# Mutations in a nanobody directed at a DUF3846 domain-containing protein

The site on this DUF3846 domain-containing protein posed a mixed chemical problem. Its helices displayed small alanine side chains, which offer little surface to grip, beside glutamates, which are costly to remove from water.

Target sequence: MSLVLRVDTDGGTTLMPWPGDQLQRGLLIRAGVGGPADPGIYHRRAVLHVHGNGQAERLPLNLSAWVLASVWRGFELPYGLYGTVMVTGPQSEALDADLVAEVQAVCEAVAEVRAEWQDRPPVGENAARAELLATGRHARDALRAATA

Starting nanobody: QVQLQESGGGLVQAGGSLRLSCTTSGFISVLDAMSWFRQAPGEEREFVGEIALRDGTTRYADSVKGRFTISRDNAKNTFYLQMNSLKTEDTAVYYCARRLLFRGGPGDTRYYRPWGQGTQVTVSS

Predicted structure:
């Protein structure tokens, strides 16, 4: 089954069946991000579609997507990602199954750390970002090792 | 989000057997461990055992080792706790729970999320 993911700003992920019609795919991407979509390319087999005006429209930060982008590109993304993110393959194709698993693993790890913060808040923003990046890298690496 | 549902609890005589089920919905991966805990009235939750999804490796508390077995049915997204040679001290509410294998360790309840609602097991003499 051809699938893509929607990554919500709370870290939830939704698997979405992906139609064959390219016009429908474009409409679904814009509907998912809630407006015009800009492509972010941080992995050779994936595209993160992000609201083109999300920061200006004060959409919430998407920490899970930010971690995913940073982990995939190999170092911290120097800008925020805002609003719901749609993750597809290149040219709006379906996302490969191994990358679907990576998105889910990274987002789940980020959500777990954020839940732990209820009982042990981070000491500041830099510590928070460092912890999220570390857990995202660990999840991606552990998944790749388990499936190699 | 992952959700867990226990079933199979009930009343059983000492020396008997019972099989509990934990059905999962939502995302479960090779990075997860699925665990069973139990809680008697007035006590803290006690680790019973867990299965690592990566390789099927199981671990058990000493109090149940040799009597309880954890297994999974991937086709039905279900995990089982087979309880044999039951004793009255096994009476408790049994919970299933999930943790990421790379966070925390077996039995550290801070790292388990989510938890099922629990199923009562009562062992009579």
């Amino acid at each position: 089954m051809s699938l893509v993911l929607r990554v919500d700003t709370d870290g939830g992920t939704t698997l979405m069946p992906w139609p064959g019609d390219q016009l429908q795919r474009g409409l679904l991407i814009r509907a998912g991000v809630g407006g015009p979509a800009d492509p972010g390319i941080y992995h050779r087999r994936a595209v993160l579609h992000v609201h083109g005006n999300g920061q200006a429209e004060r959409l919430p930060l998407n920490l899970s997507a930010w971690v995913l982008a940073s982990v995939w590109r190999g170092f911290e993304l120097p800008y925020g990602l805002y609003g719901t993110v749609m993750v597809t393959g290149p040219q709006s194709e379906a996302l490969d199954a191994d990358l679907v698993a990576e998105v889910q693993a990274v987002c789940e790890a980020v959500a777990e750390v954020r839940a732990e913060w209820q009982d042990r808040p981070p000491v500041g923003e830099n510590a928070a970002r460092a912890e999220l990046l570390a857990t995202g890298r660990h999840a991606r690496d552990a998944l790749r090792a388990a499936t190699a | 989000q992952v959700q867990l549902q226990e079933s199979g609890g009930g009343l059983v005589q000492a020396g008997g057997s019972l099989r509990l089920s934990c059905t999962t919905s939502g995302f479960i991966s090779v990075l997860d461990a699925m665990s069973w805990f139990r809680q008697a009235p007035g006590e803290e939750r006690e680790f019973v055992g867990e299965i690592a999804l990566r390789d099927g490796t199981t671990r058990y508390a000493d109090s149940v080792k040799g009597r309880f077995t954890i297994s999974r049915d991937n086709a039905k997204n279900t995990f089982y706790l087979q309880m044999n040679s039951l004793k009255t001290e096994d009476t408790a509410v049994y919970y299933c729970a999930r943790r990421l294998l790379f966070r925390g360790g077996p039995g550290d309840t801070r790292y388990y999320r989510p938890w099922g609602q629990g199923t009562q097991v009562t062992v009579s003499s």

All structures and binding outcomes were computed rather than measured. Numbering is sequential along each chain and follows no antibody scheme. Residues belong to the binder unless labelled as the target's.

## 1. L31→I, R54→S and L101→V

L31 in CDR1 lay against target A139, A142 and L143, R54 in CDR2 rested on target A146, and L101 in CDR3 had no lasting contact. Prediction placed the triple mutant above the starting design, making it the running best.

I31 exchanged target A139 for A105, S54 only grazed target A146, and V101 remained unengaged. Elsewhere, S29 gained a hydrogen bond to target E108, D32 came near that same carboxylate, and R103 met target V113. The loops may have settled more favorably, but no single mutation could be credited.

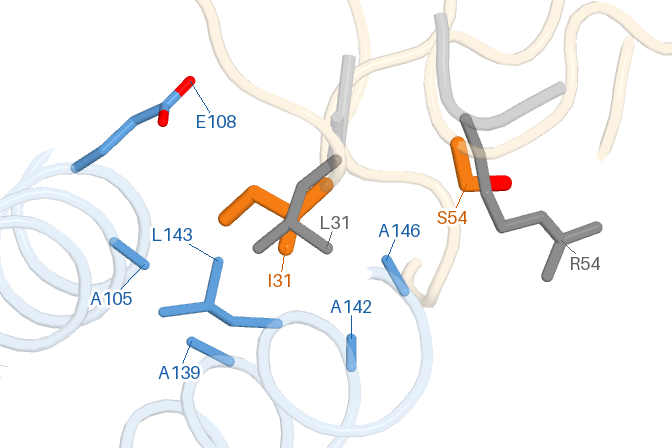
L31→I and R54→S near target A105, A139, A142, L143 and A146, with old side chains gray, new ones orange and target residues blue. These views use one predicted model apiece and draw its polar contacts as dashes; the text follows the consensus of the predictions, so the two can differ.

## 2. V30→F

V30 in CDR1 touched target L143 and A146. Phenylalanine amounted to a large downgrade in predicted binding. The mutant could not be placed reliably on the target, perhaps because the ring was too bulky for the space valine had occupied.

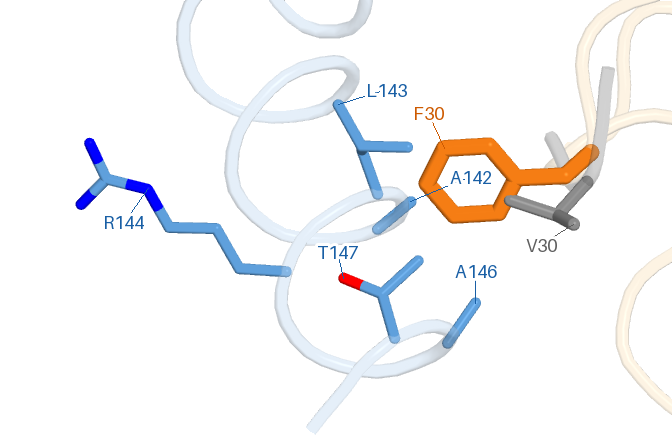
V30→F overlaid on the earlier pose, with target A142, L143, R144, A146 and T147.

## 3. D32→N

D32 in CDR1 held its negative charge close to target E108. When assessed computationally, the mutant outperformed the running best and replaced it. N32 formed a hydrogen bond to target E108. An amide of nearly the same size as the acid had probably turned repulsion into attraction without requiring more room.

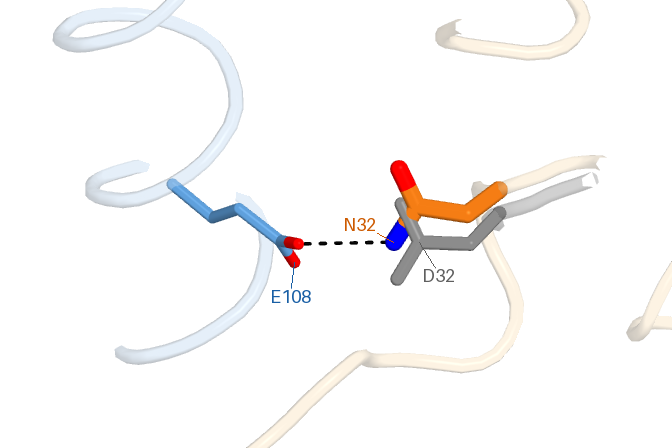
D32→N beside target E108.

## 4. R113→N

R113 in CDR3 formed a salt bridge with target E112. Modelling put this mutant far below the running best. No dependable binding geometry emerged. Asparagine is short and neutral, and presumably could replace neither the reach nor the charge of arginine.

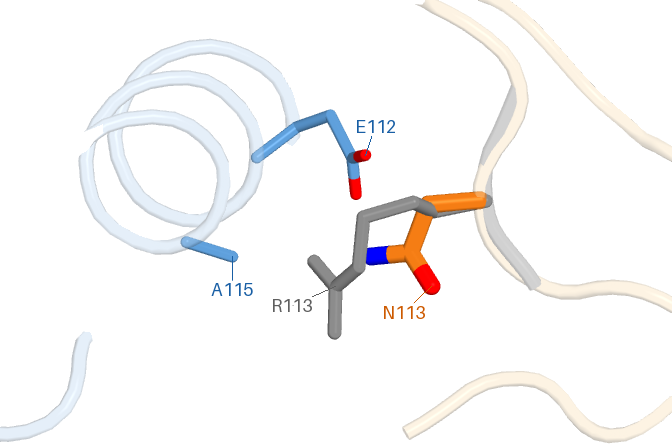
R113→N overlaid on the earlier pose, with target E112 and A115.

## 5. F27→K, N32→R and L100→N

In CDR1, F27 leaned on target Q104 and N32 bonded to target E108, while L100 in CDR3 covered target A109 and E112. Together the mutations were a severe downgrade to expected binding, and the complex was left undefined. Losing nonpolar packing may have outweighed any attraction from the added positive charges, although the effects were not separated.

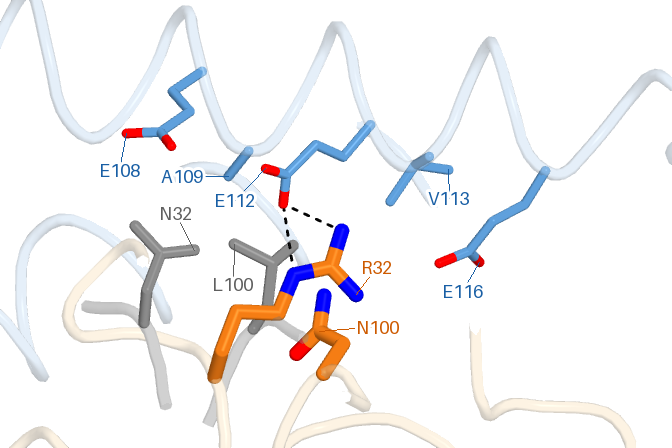
L100→N and N32→R with target E108, A109, E112, V113 and E116.

## 6. S54→P, R98→K and F102→Y

S54 grazed target A146. In CDR3, R98 paired with target E108 and E112, and F102 lay against target T135, H138 and A139. The mutant was predicted to underperform the running best by a wide margin.

P54 still brushed target A146, and K98 kept the salt bridges. Y102 stayed on target H138 and A139 and hydrogen-bonded to target T135, including its backbone. However, R113 lost its salt bridge to target E112. That loss, the cost of burying a hydroxyl or proline's rigidity could each have contributed.

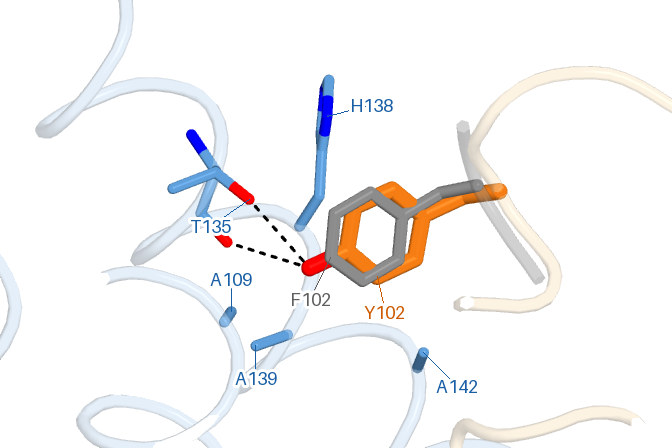
F102→Y among target A109, T135, H138, A139 and A142.

## 7. R103→N

R103 in CDR3 lay along target V113 and E116 and formed salt bridges with target E116 and E131, close to the like charge of target R120. The calculation ranked the mutant far below the running best and yielded no trustworthy pose. Arginine's pairing with the glutamates apparently mattered more than any repulsion from target R120.

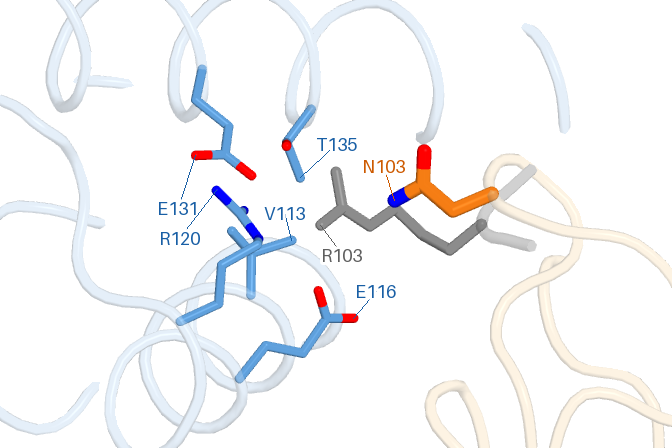
R103→N overlaid on the earlier pose, with target V113, E116, R120 and E131.

## 8. L100→R, F102→Y and R103→Y

L100 contacted target A109 and E112, F102 sat on target T135, H138 and A139, and R103 bridged target E116 and E131. This combination represented a major downgrade in modelled binding, with no reliable placement. Moving the arginine along CDR3 probably failed to compensate for the original salt bridges, though any of the mutations could have been harmful.

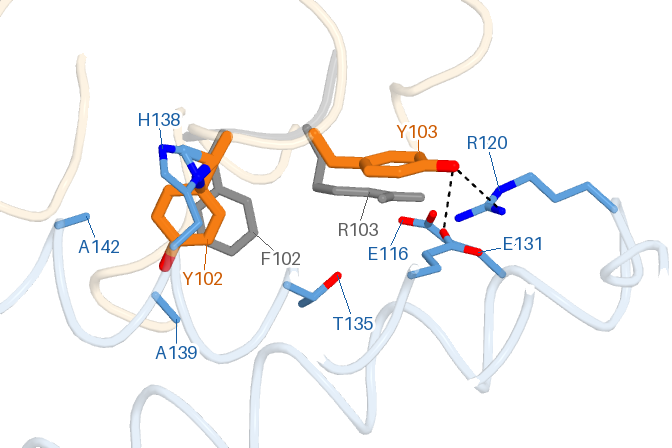
F102→Y and R103→Y with target E116, E131, T135, H138 and A139.

## 9. S54→Y

S54 made only glancing contact with target A146. In the prediction, the tyrosine mutant underperformed the running best. Y54 rested more fully on that alanine, but I31 lost contact with target L143. The ring may have gained peripheral packing by shifting CDR1 away from a more useful hydrophobic contact.

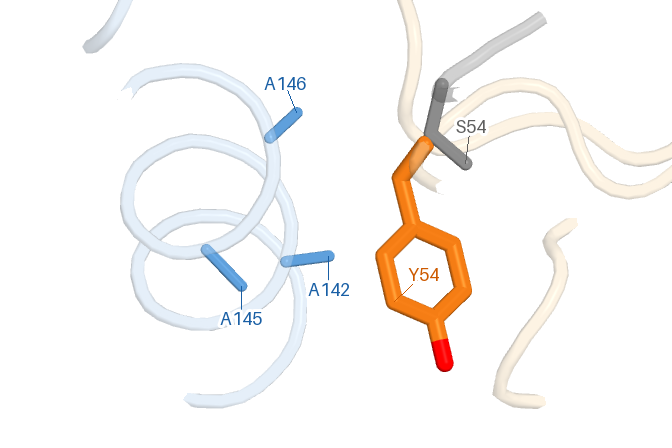
S54→Y beside target A142, A145 and A146.

## 10. V30→G, I31→L and S54→G

V30 touched target A146, which S54 also skimmed, and I31 fitted against target A105, A142 and L143. Computed binding placed the mutant far below the running best, and its orientation was uncertain. The glycines removed side chains and probably loosened the loops, while the effect of restoring leucine was not isolated.

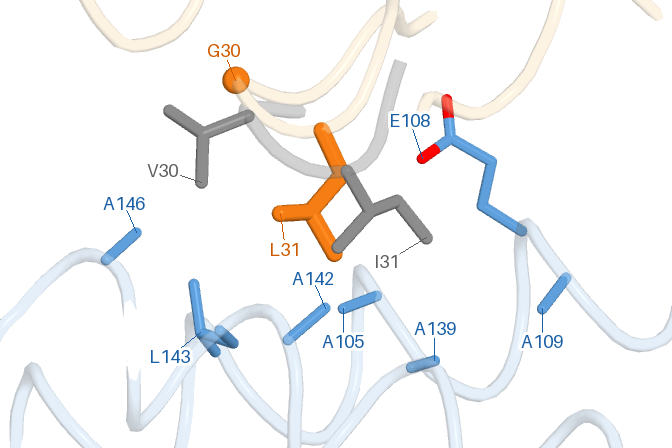
I31→L and V30→G with target A105, A139, A142, L143 and A146.

## 11. A33→I

A33 in CDR1 had no persistent contact with the target. Isoleucine proved an upgrade to predicted binding and was carried forward. I33 made no steady contact either, so the contacts did not explain the gain. A larger, branched side chain might have supported the loops from within the nanobody.

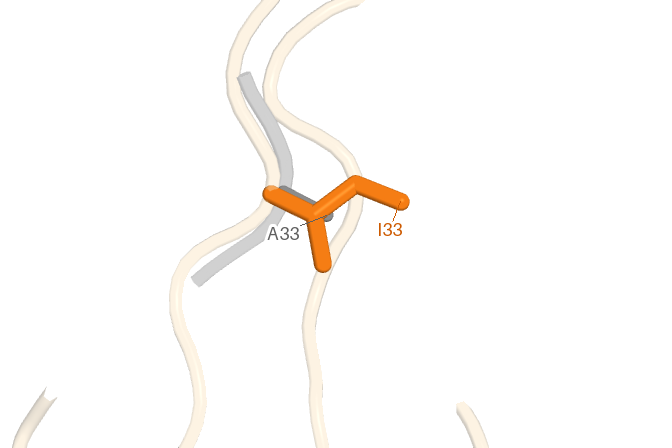
A33→I, with no target residue near enough to be drawn.

## 12. N32→F

N32 donated a hydrogen bond to target E108. As modelled, the mutant performed worse than the running best. F32 lay against target E108 and E112, and S29 lost its side-chain and backbone hydrogen bonds to target E108. The ring probably shielded the carboxylates from water while displacing polar partners.

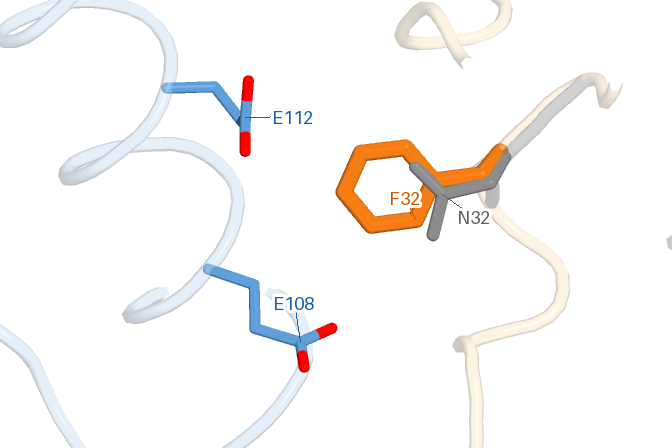
N32→F beside target E108 and E112.

## 13. R103→Y, Y111→R and R113→Q

In CDR3, R103 paired with target E116 and E131, and Y111 rested on target E116. R113 now bridged target E112 and D119 and touched target A115. Prediction put the mutant far beneath the running best, without a credible pose. A new arginine at position 111 apparently could not make up for those removed, consistent with the earlier single mutations at positions 103 and 113.

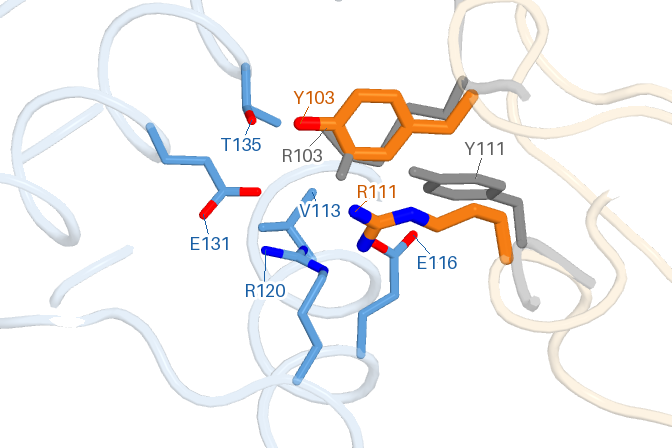
R103→Y and Y111→R overlaid on the earlier pose, with target V113, E116, R120 and E131.

## 14. R98→S

R98 formed salt bridges with target E108 and E112 and lay against the latter. Serine was a large downgrade to computed binding. S98 had no stable target contact, S29 lost its hydrogen bonds to target E108, and F102 left target T135. These wider losses suggested that R98 helped position both CDR1 and CDR3 as well as supplying charge.

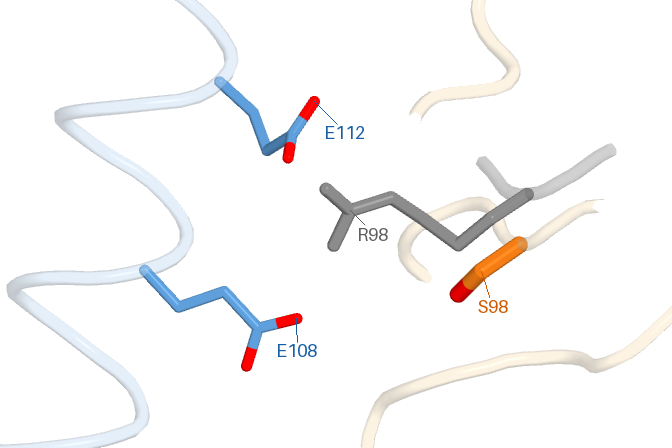
R98→S with target E108 and E112.

## 15. R103→H

R103 still lay on target V113 and E116 and paired with target E116 and E131. The histidine mutant was predicted to fall far short of the running best. H103 made only a hydrogen bond to target E116. Being shorter and mostly uncharged at neutral pH, histidine probably could not span the glutamates as arginine had.

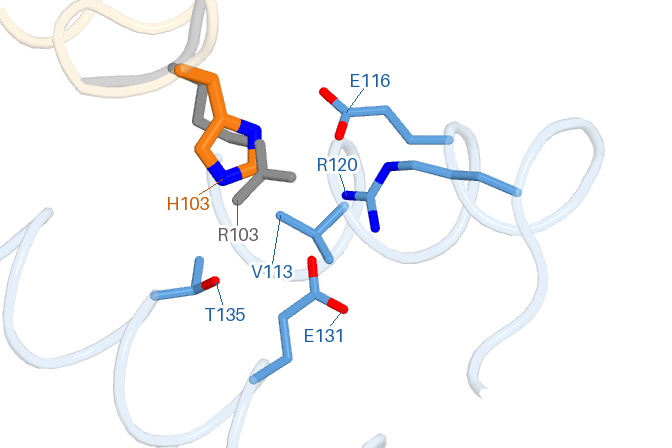
R103→H with target V113, E116, R120, E131 and T135.

## The best design and the target's preferences

Mutant 11 was the best overall, with a confidently modelled interface and predicted binding far better than that of the start. It carried L31→I, D32→N, A33→I, R54→S and L101→V.

Final sequence: QVQLQESGGGLVQAGGSLRLSCTTSGFISVINIMSWFRQAPGEEREFVGEIALSDGTTRYADSVKGRFTISRDNAKNTFYLQMNSLKTEDTAVYYCARRLVFRGGPGDTRYYRPWGQGTQVTVSS

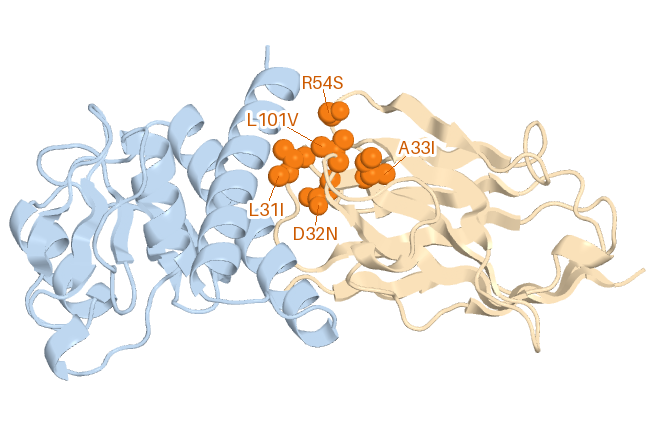
The whole final complex, with the target pale blue, the binder pale orange and side chains that differ from the start as orange spheres.

The predictions favored long, positively charged side chains at specific CDR3 positions: R98 for target E108 and E112, R103 for target E116 and E131, and R113 for target E112 and D119. Around target E108, they also favored small, neutral hydrogen-bond donors, S29 and N32. Asparagine did better at position 32 than either an acid or an aromatic ring.

Nonpolar packing completed the favored interface. I31 covered target A105, A139, A142 and L143, L100 covered target A109 and E112, and F102 covered target T135, H138 and A139. F27 and Y111 added aromatic contacts with target Q104 and E116, respectively. These positions were mutated only in combinations, so their individual requirements remained less certain. Isoleucine was preferred to alanine at position 33 despite making no steady target contact.

The predictions disfavored bulky rings at positions 30, 32 and 54, and strongly disfavored neutral replacements for R98, R103 or R113. Mutants that removed R103 fared poorly even with an arginine added elsewhere in CDR3, suggesting that the placement of charge mattered as well as its amount.